# Varying a minibinder against the OCT domain of Obg

The target is the OCT domain of the GTPase Obg from Herpetosiphon aurantiacus.

Target sequence: FSNIDPNDFWLETEEDGVLRVHGEKIERLVSMTNFAQSESLERLQRVLEAMGVSAALFAAGVRHGDPVRIEKAELLWQD

Starting binder sequence: DDEEIEELMREARKLLKLHKKAYKAVKKNPNLSSARFNIFKSVFNFVKKALKRALKKKSKKLLKKTLKSLKRAYKNFKLLAKALEAEEKAAAAQ

A model of the two together, with the target as the first chain:
């Protein structure tokens, strides 16, 4: 039995300097997102904002257009 | 050269101390249990890990890259700290 909160997330800088977002719920959501559909991306963005990921990325120095990695995806961040 | 790496490491230690100071100032408030504080804590842990890794590896390229992004992060980290202090001040006025 795990006590890990699935809404927990944390940030990591990968070897090439790109930020990665970790978290059970976030990683699952991204794996289910169809990045070819703008509506799916907008929904993902709203969920990330509601979870506080957007605020965390801002506080970590991420700007509009910076790459961010979640699961297998690399996203150009839009704030 | 080694002198440049030493200077970059000094800057990294200073930047780490600045983040720690800002974090401790917010953490001292016992009424902070919000999701926004958890975000703030997560960002602090990220910054700490990144700077400590750069200091441990002593790589000129990694230090330069880490400092560039985390000097920007410090600016934004202070803005978040300010927002959290304002939230607590409003709560304490009850």
């Amino acid at each position: 039995f795990s006590n890990i909160d699935p809404n927990d997330f944390w940030l990591e800088t990968e070897e090439d300097g790109v930020l990665r977002v970790h978290g059970e719920k976030i990683e699952r959501l991204v794996s289910m997102t169809n990045f070819a559909q703008s509506e799916s991306l907008e929904r993902l963005q709203r969920v990330l904002e509601a979870m506080g990921v957007s605020a965390a990325l801002f506080a970590a120095g991420v700007r509009h257009g910076d790459p961010v990695r979640i699961e297998k995806a690399e996203l150009l961040w839009q704030d | 050269d080694d002198e440049e790496i030493e200077e970059l490491m000094r800057e990294a230690r200073k930047l780490l101390k600045l983040h720690k100071k800002a974090y401790k100032a917010v953490k001292k408030n016992p009424n902070l249990s919000s999701a926004r504080f958890n975000i703030f804590k997560s960002v602090f842990n990220f910054v700490k890990k990144a700077l400590k890794r750069a200091l441990k590896k002593k790589s000129k390229k990694l230090l330069k890259k880490t400092l560039k992004s985390l000097k920007r992060a410090y600016k934004n980290f202070k803005l978040l700290a300010k927002a959290l202090e304002a939230e607590e001040k409003a709560a304490a006025a009850q």

All structures and binding effects described here are computed predictions; none has been measured.

## 1. F46->V + A50->N + N76->W

The binder with F46->V + A50->N + N76->W is predicted to bind more weakly than the start, which remains the running best. Its second helix loses an aromatic ring and gains an amide, while its third gains a bulky tryptophan. Neither design can be placed reliably on the target, so contacts cannot explain the difference.

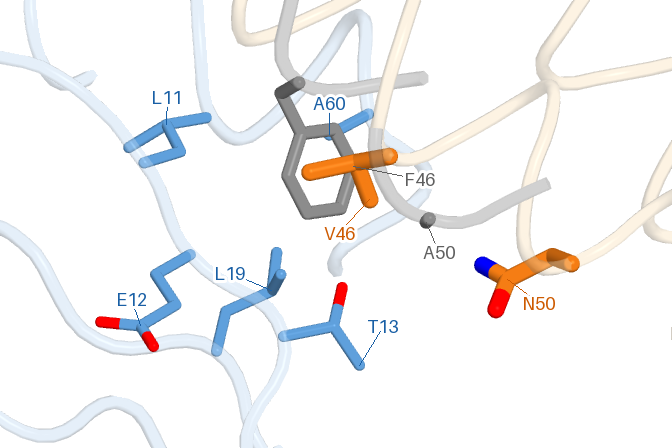
Binder mutations F46->V + A50->N, with old side chains in gray, new ones in orange, and target L11, E12, T13, L19 and A60 in blue. Here and below, any dashes link polar atoms that lie close in one sampled model; a bond that most other predictions lack is treated as absent in the text.

## 2. R72->Y + F77->D

With R72->Y + F77->D, predicted affinity falls. Binder helix 3 loses a positive charge and trades a hydrophobic ring for an acid. That could disturb binding or the binder's own fold, but the complex is too uncertain to say.

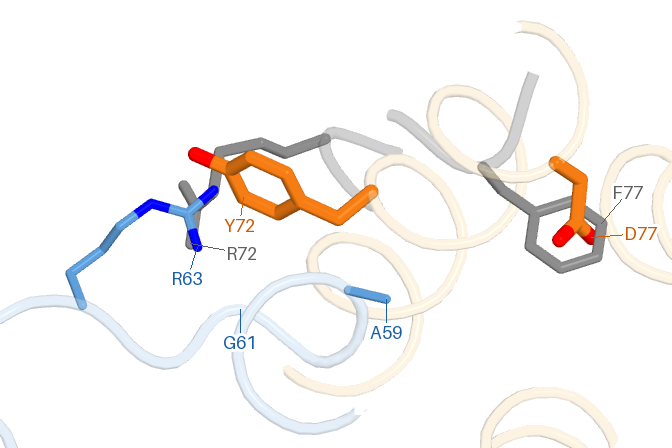
R72->Y + F77->D with target A59, G61 and R63, the old binder overlaid on the new pose.

## 3. V43->Y

V43->Y underperforms the running best in silico. A compact hydrophobic residue on binder helix 2 becomes a large aromatic one. Bulk may be the problem, although there are no dependable contacts to check this against.

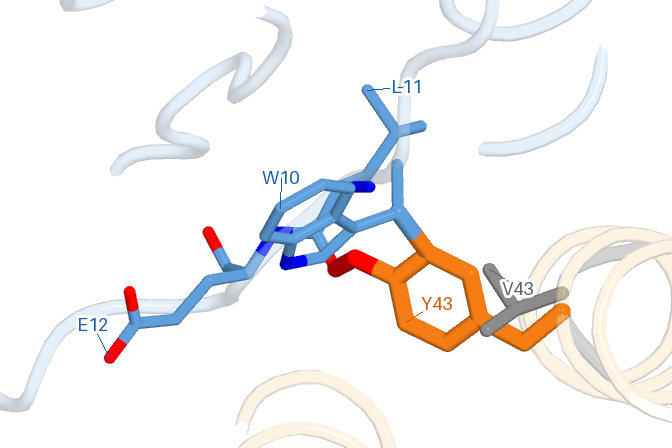
V43->Y with target W10, L11 and E12, the old binder superimposed on the new pose.

## 4. S42->I + F46->A + S69->D

The variant S42->I + F46->A + S69->D is inferior by the score. The binder gains hydrophobic surface at position 42, sheds it at 46 and takes on a negative charge at 69. Its placement stays unresolved, and the effects cannot be separated.

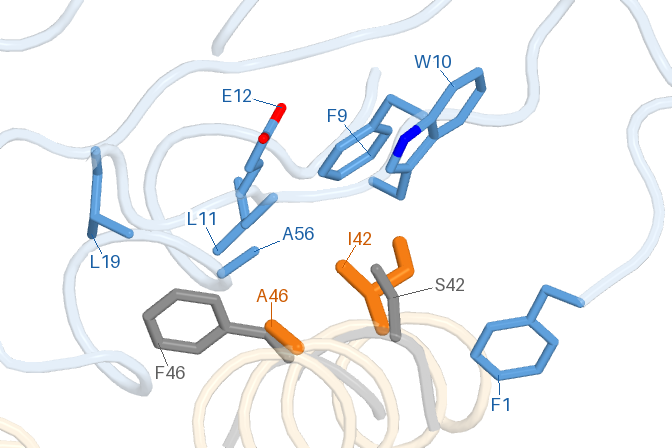
S42->I + F46->A, shown with target F9, W10, L11, E12 and L19.

## 5. A73->Y

Predicted affinity falls with A73->Y. Tyrosine needs much more room on binder helix 3 than alanine's methyl group does, so crowding is plausible, though no trustworthy complex is available to show it.

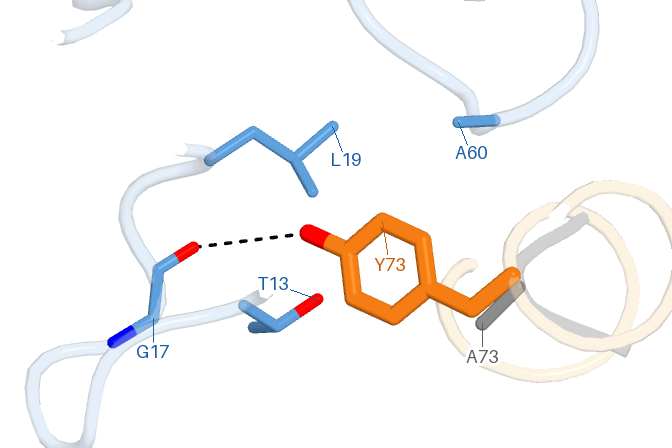
A73->Y with target T13, G17, L19 and A60, the old binder overlaid on the new pose.

## 6. V43->S + R53->L + A73->M

Together, V43->S + R53->L + A73->M underperform in silico. Binder position 43 turns polar, 53 loses its charge and hydrogen-bond donors, and 73 grows longer. With the binding geometry unsettled, any of these could be responsible.

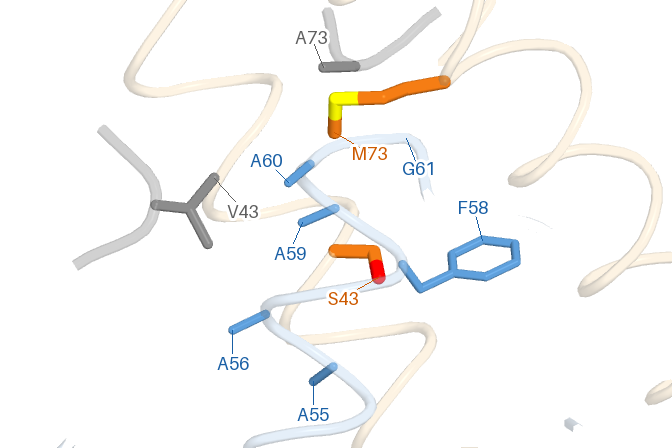
V43->S + A73->M, shown with target A55, A56, F58, A59 and A60.

## 7. I39->H

I39->H leaves predicted affinity about the same and is not kept. A branched hydrocarbon on binder helix 2 becomes a more polar ring. Because neither design has a well-defined place on the target, the tie says little about what this position would prefer in a formed interface.

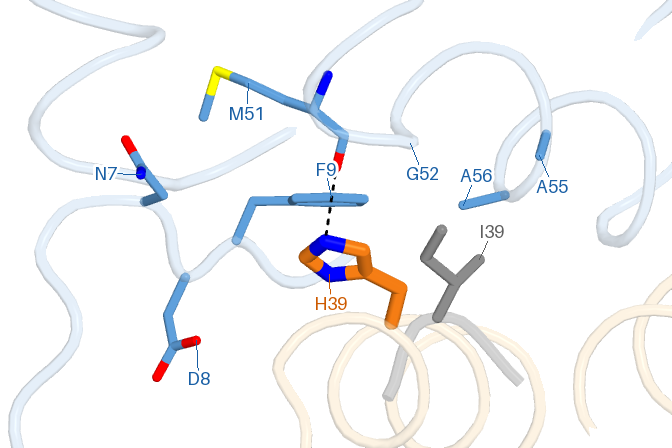
I39->H, shown with target F9, M51, G52, A55 and A56.

## 8. V43->W

The V43->W variant is predicted to bind more weakly, so the start is still the running best. There are again no reliable contacts to interpret. However, tyrosine and tryptophan have each lost as single mutations, which suggests that binder position 43 is poorly suited to large aromatics.

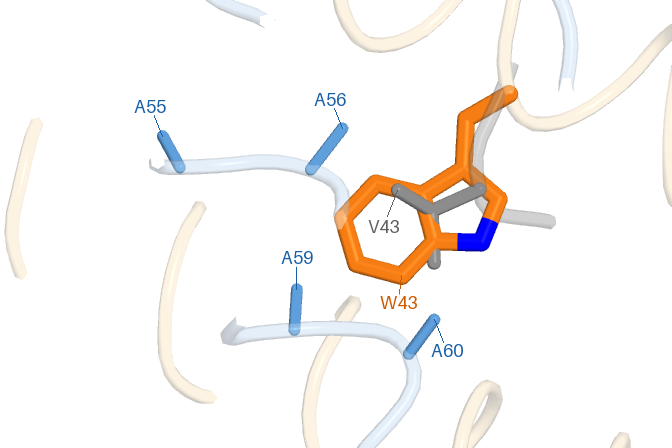
V43->W, shown with target A55, A56, A59 and A60.

## 9. K49->R + K65->R + S69->F

With K49->R + K65->R + S69->F, predicted affinity rises, and all three mutations enter the running best. The binder, previously hard to place, now has a well-defined position. Its R49 hydrogen-bonds to the backbone of target L11. Binder R65 bonds to the backbone of target D16 and rests against D16 and G17, while binder F69 lies against target G61.

Arginine reaches farther than lysine and offers a broader array of donors to backbone carbonyls. Glycine, lacking a side chain, leaves a surface that an aromatic ring can cover. Either feature may help, but this variant isolates no single mutation.

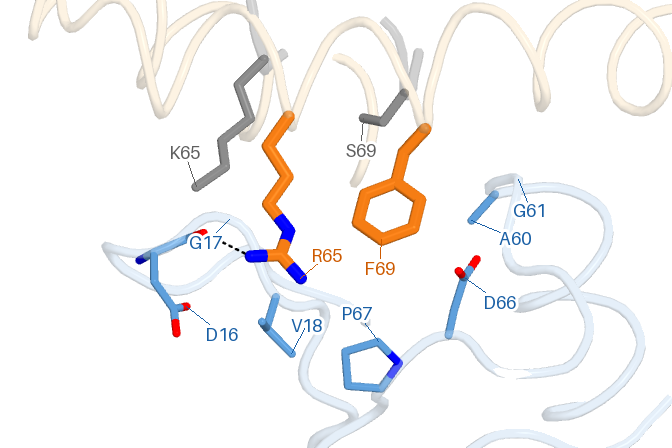
K65->R + S69->F, shown with target D16, G17, A60 and G61.

## 10. S42->T + R72->K + N76->K

S42->T + R72->K + N76->K is far inferior to the running best by the score. Beforehand, binder S42 only grazes target F9 and W10. Binder R72 hydrogen-bonds to the backbone of target G61 and forms a salt bridge with target D66, despite lying against the target's like-charged R63. Binder N76 bonds to the backbone of target F58 and contacts F58 and A59.

Afterward, the binder can no longer be placed reliably. The lysines may fail to reproduce the hydrogen-bond geometry of arginine and asparagine, though the threonine could also contribute.

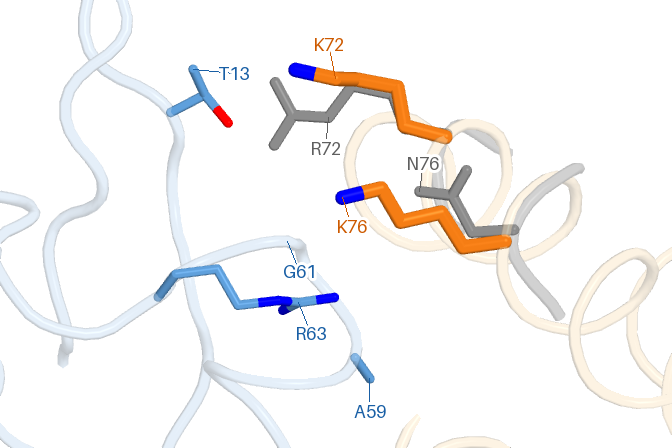
R72->K + N76->K with target A59, G61 and R63, the old binder superimposed on the new pose.

## 11. R13->K + S42->V

The variant R13->K + S42->V is predicted to bind far more tightly and becomes the running best. Binder position 13, on helix 1, makes no lasting target contact with either side chain. At 42, serine's glancing touch gives way to valine packing against target F9 and L11. Elsewhere, binder R49 gains contact with target E12, binder R53 forms a salt bridge to that glutamate, and binder N76 adds a backbone hydrogen bond to target A59.

A nonpolar side chain suits the hydrophobic F9 and L11 and may seat the binder better. That is an inference, since the two mutations are not tested apart.

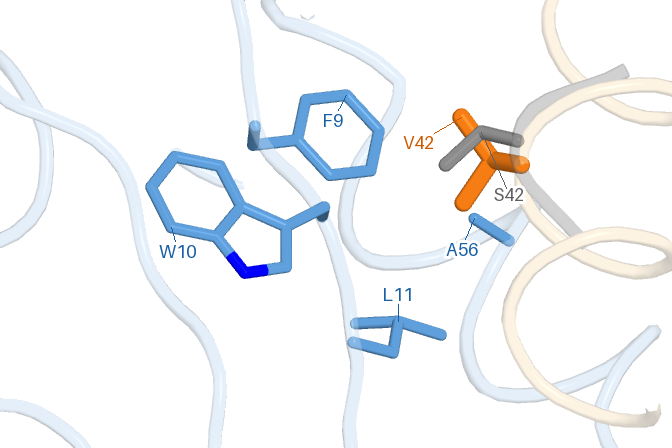
S42->V, shown with target F9, W10, L11 and A56.

## 12. A50->L + R53->K

A50->L + R53->K makes predicted affinity fall sharply. Binder L50 touches target T13, as alanine already does. Binder K53 keeps the hydrogen bond to the T13 backbone but lacks arginine's salt bridge with target E12 and its contact with E14. Farther away, binder F69 loses target V62, and binder N76 loses its bond to target A59. Extra bulk at 50, a smaller charged group at 53, or both may shift the interface.

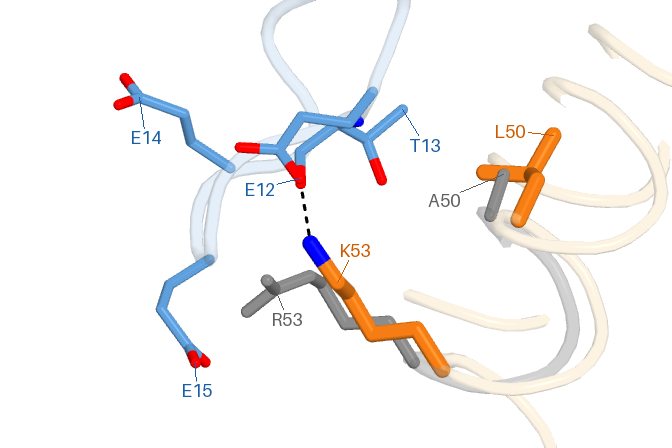
A50->L + R53->K, shown with target E12, T13, E14 and E15.

## 13. F69->T + N76->L

F69->T + N76->L underperforms in silico. In the running best, binder F69 spans target T13, L19, G61 and V62, whereas threonine reaches only G61. Binder L76 lies against target F58 and A59, but its hydrocarbon side chain cannot make asparagine's hydrogen bonds to their backbone. Binder R49, A50 and R53 also lose interactions with the target strand from L11 to T13. Both reduced coverage and missing hydrogen bonds are plausible costs.

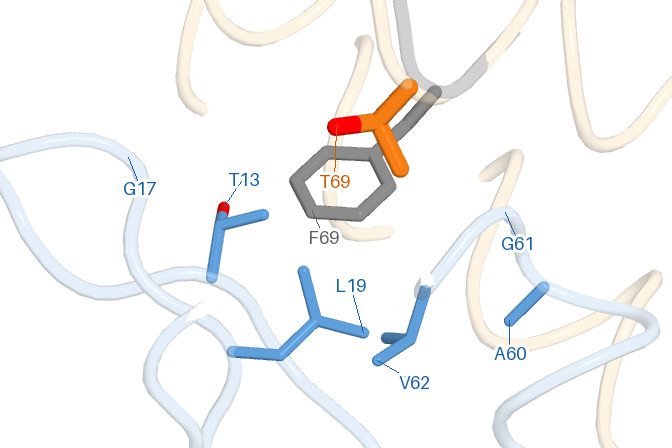
F69->T, shown with target T13, L19, G61 and V62.

## 14. F46->L

F46->L is slightly superior by the score and is carried forward. Binder L46 retains the ring's contacts with target L11, E12 and L19 but gives up T13 and A60. Binder I39 now meets target G52, binder V42 meets target W10, and binder R65 bonds to the backbone of target E15.

In exchange, target E12 loses its contact with binder R49 and its salt bridge with binder R53, and binder A50 eases off target T13. The smaller hydrophobic residue may allow a marginally better overall fit, and the salt bridge appears dispensable here.

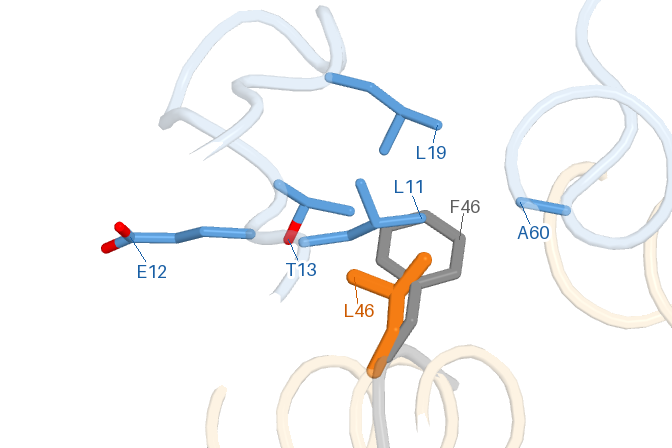
F46->L, shown with target L11, E12, T13, L19 and A60.

## 15. A50->L + R53->S

Carrying A50->L + R53->S, the binder is predicted to bind far more weakly. Its L50 contacts target T13 more fully than alanine does, but the short S53 makes no persistent contact, whereas R53 bonds to the backbone of target T13 and E14. Binder R65 also loses its packing against target D16, and binder F69 trades target T13 for L19.

Both variants containing L50 also replace R53, so crowding by leucine cannot be distinguished from the loss of arginine.

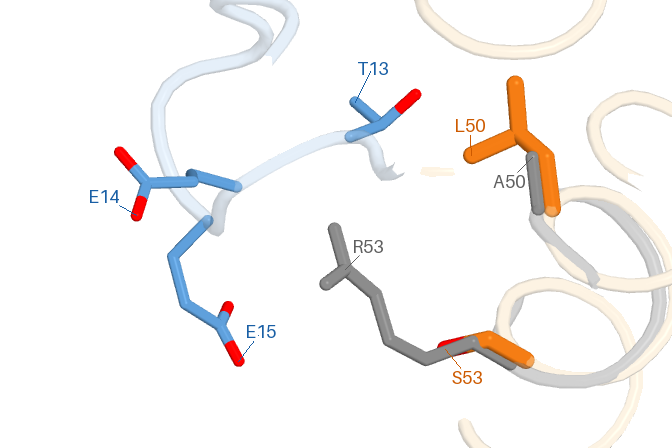
A50->L + R53->S, shown with target T13, E14 and E15.

## 16. R65->K

With R65->K, predicted affinity falls slightly, so arginine stays. Binder R65 bonds to the backbone of target E15 and leans on D16, while lysine does not consistently engage the target. The salt bridge from binder K57 to target E15 also disappears, although binder L80 gains contact with target A59. This single reversal suggests that arginine's hold on the target loop brings a modest benefit.

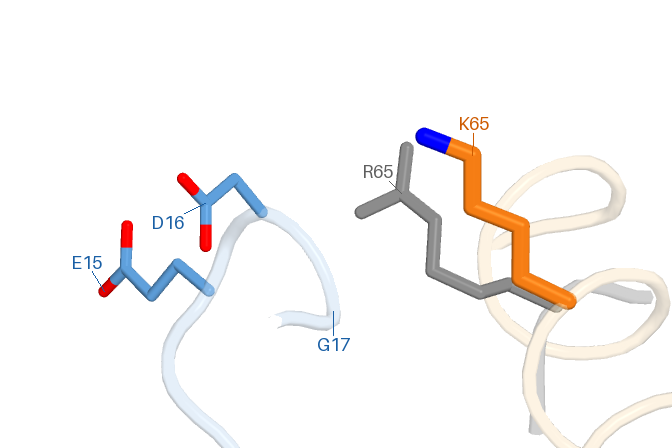
R65->K, shown with target E15, D16 and G17.

## 17. V42->T + L46->Y + R53->K

V42->T + L46->Y + R53->K is inferior by the score. Binder T42, shaped like valine but more polar, keeps target F9 and loses W10 and L11. Binder Y46 adds target T13 and A60 to leucine's contacts. Binder K53 keeps the backbone bond to target T13 but swaps the one to E14 for a salt bridge with E15.

Among other shifts, binder R65 moves its hydrogen bonding from target E15 to D16 and G17, and binder I39 and F69 lose target G52 and T13, respectively. The new contacts apparently do not repay the losses, though no single mutation can be blamed.

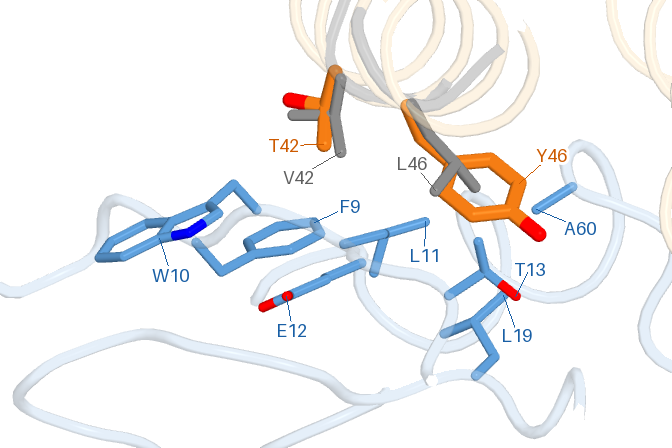
V42->T + L46->Y, shown with target F9, W10, L11, T13 and A60.

## The best design and what the target wants

The best design is variant 14, which carries R13->K + S42->V + F46->L + K49->R + K65->R + S69->F. It is predicted to bind far more tightly than the start, and its interface is modelled with confidence.

Final binder sequence: DDEEIEELMREAKKLLKLHKKAYKAVKKNPNLSSARFNIFKVVFNLVKRALKRALKKKSKKLLKRTLKFLKRAYKNFKLLAKALEAEEKAAAAQ

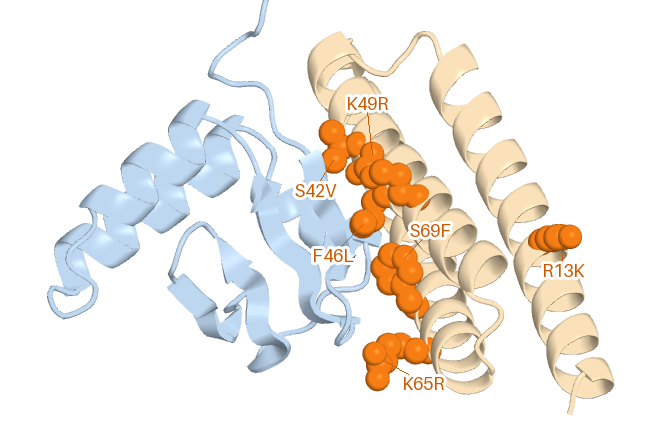
The whole final complex, with the target pale blue, the binder pale orange and side chains that differ from the start as orange spheres.

The predictions favor moderately sized hydrophobic side chains along binder helix 2. I39 and V43 cover the target's alanine-rich helix at A55, A56, A59 and A60. Binder V42 meets target F9, W10 and L11, and binder L46 meets target L11, E12 and L19. On binder helix 3, the aromatic F69 lies against target T13, the small A73 against target A60, and L80 against target A55 and F58.

Around this nonpolar patch, they favor side chains that hydrogen-bond to the target's backbone. Binder R49, R53 and R65 follow the strand and loop from target L11 to E15, while binder R72 and N76 engage target G61 and F58. Binder K57 adds a salt bridge to target E15.

In the predictions, single mutations argue against large aromatics at binder positions 43 and 73, though only in the uncertainly placed starting design. They also slightly favor leucine over phenylalanine at 46 and arginine over lysine at 65. Combined mutations suggest, less specifically, avoiding a polar residue at 42, added bulk at 50, a small residue at 69, and replacement of R53, R72 or N76.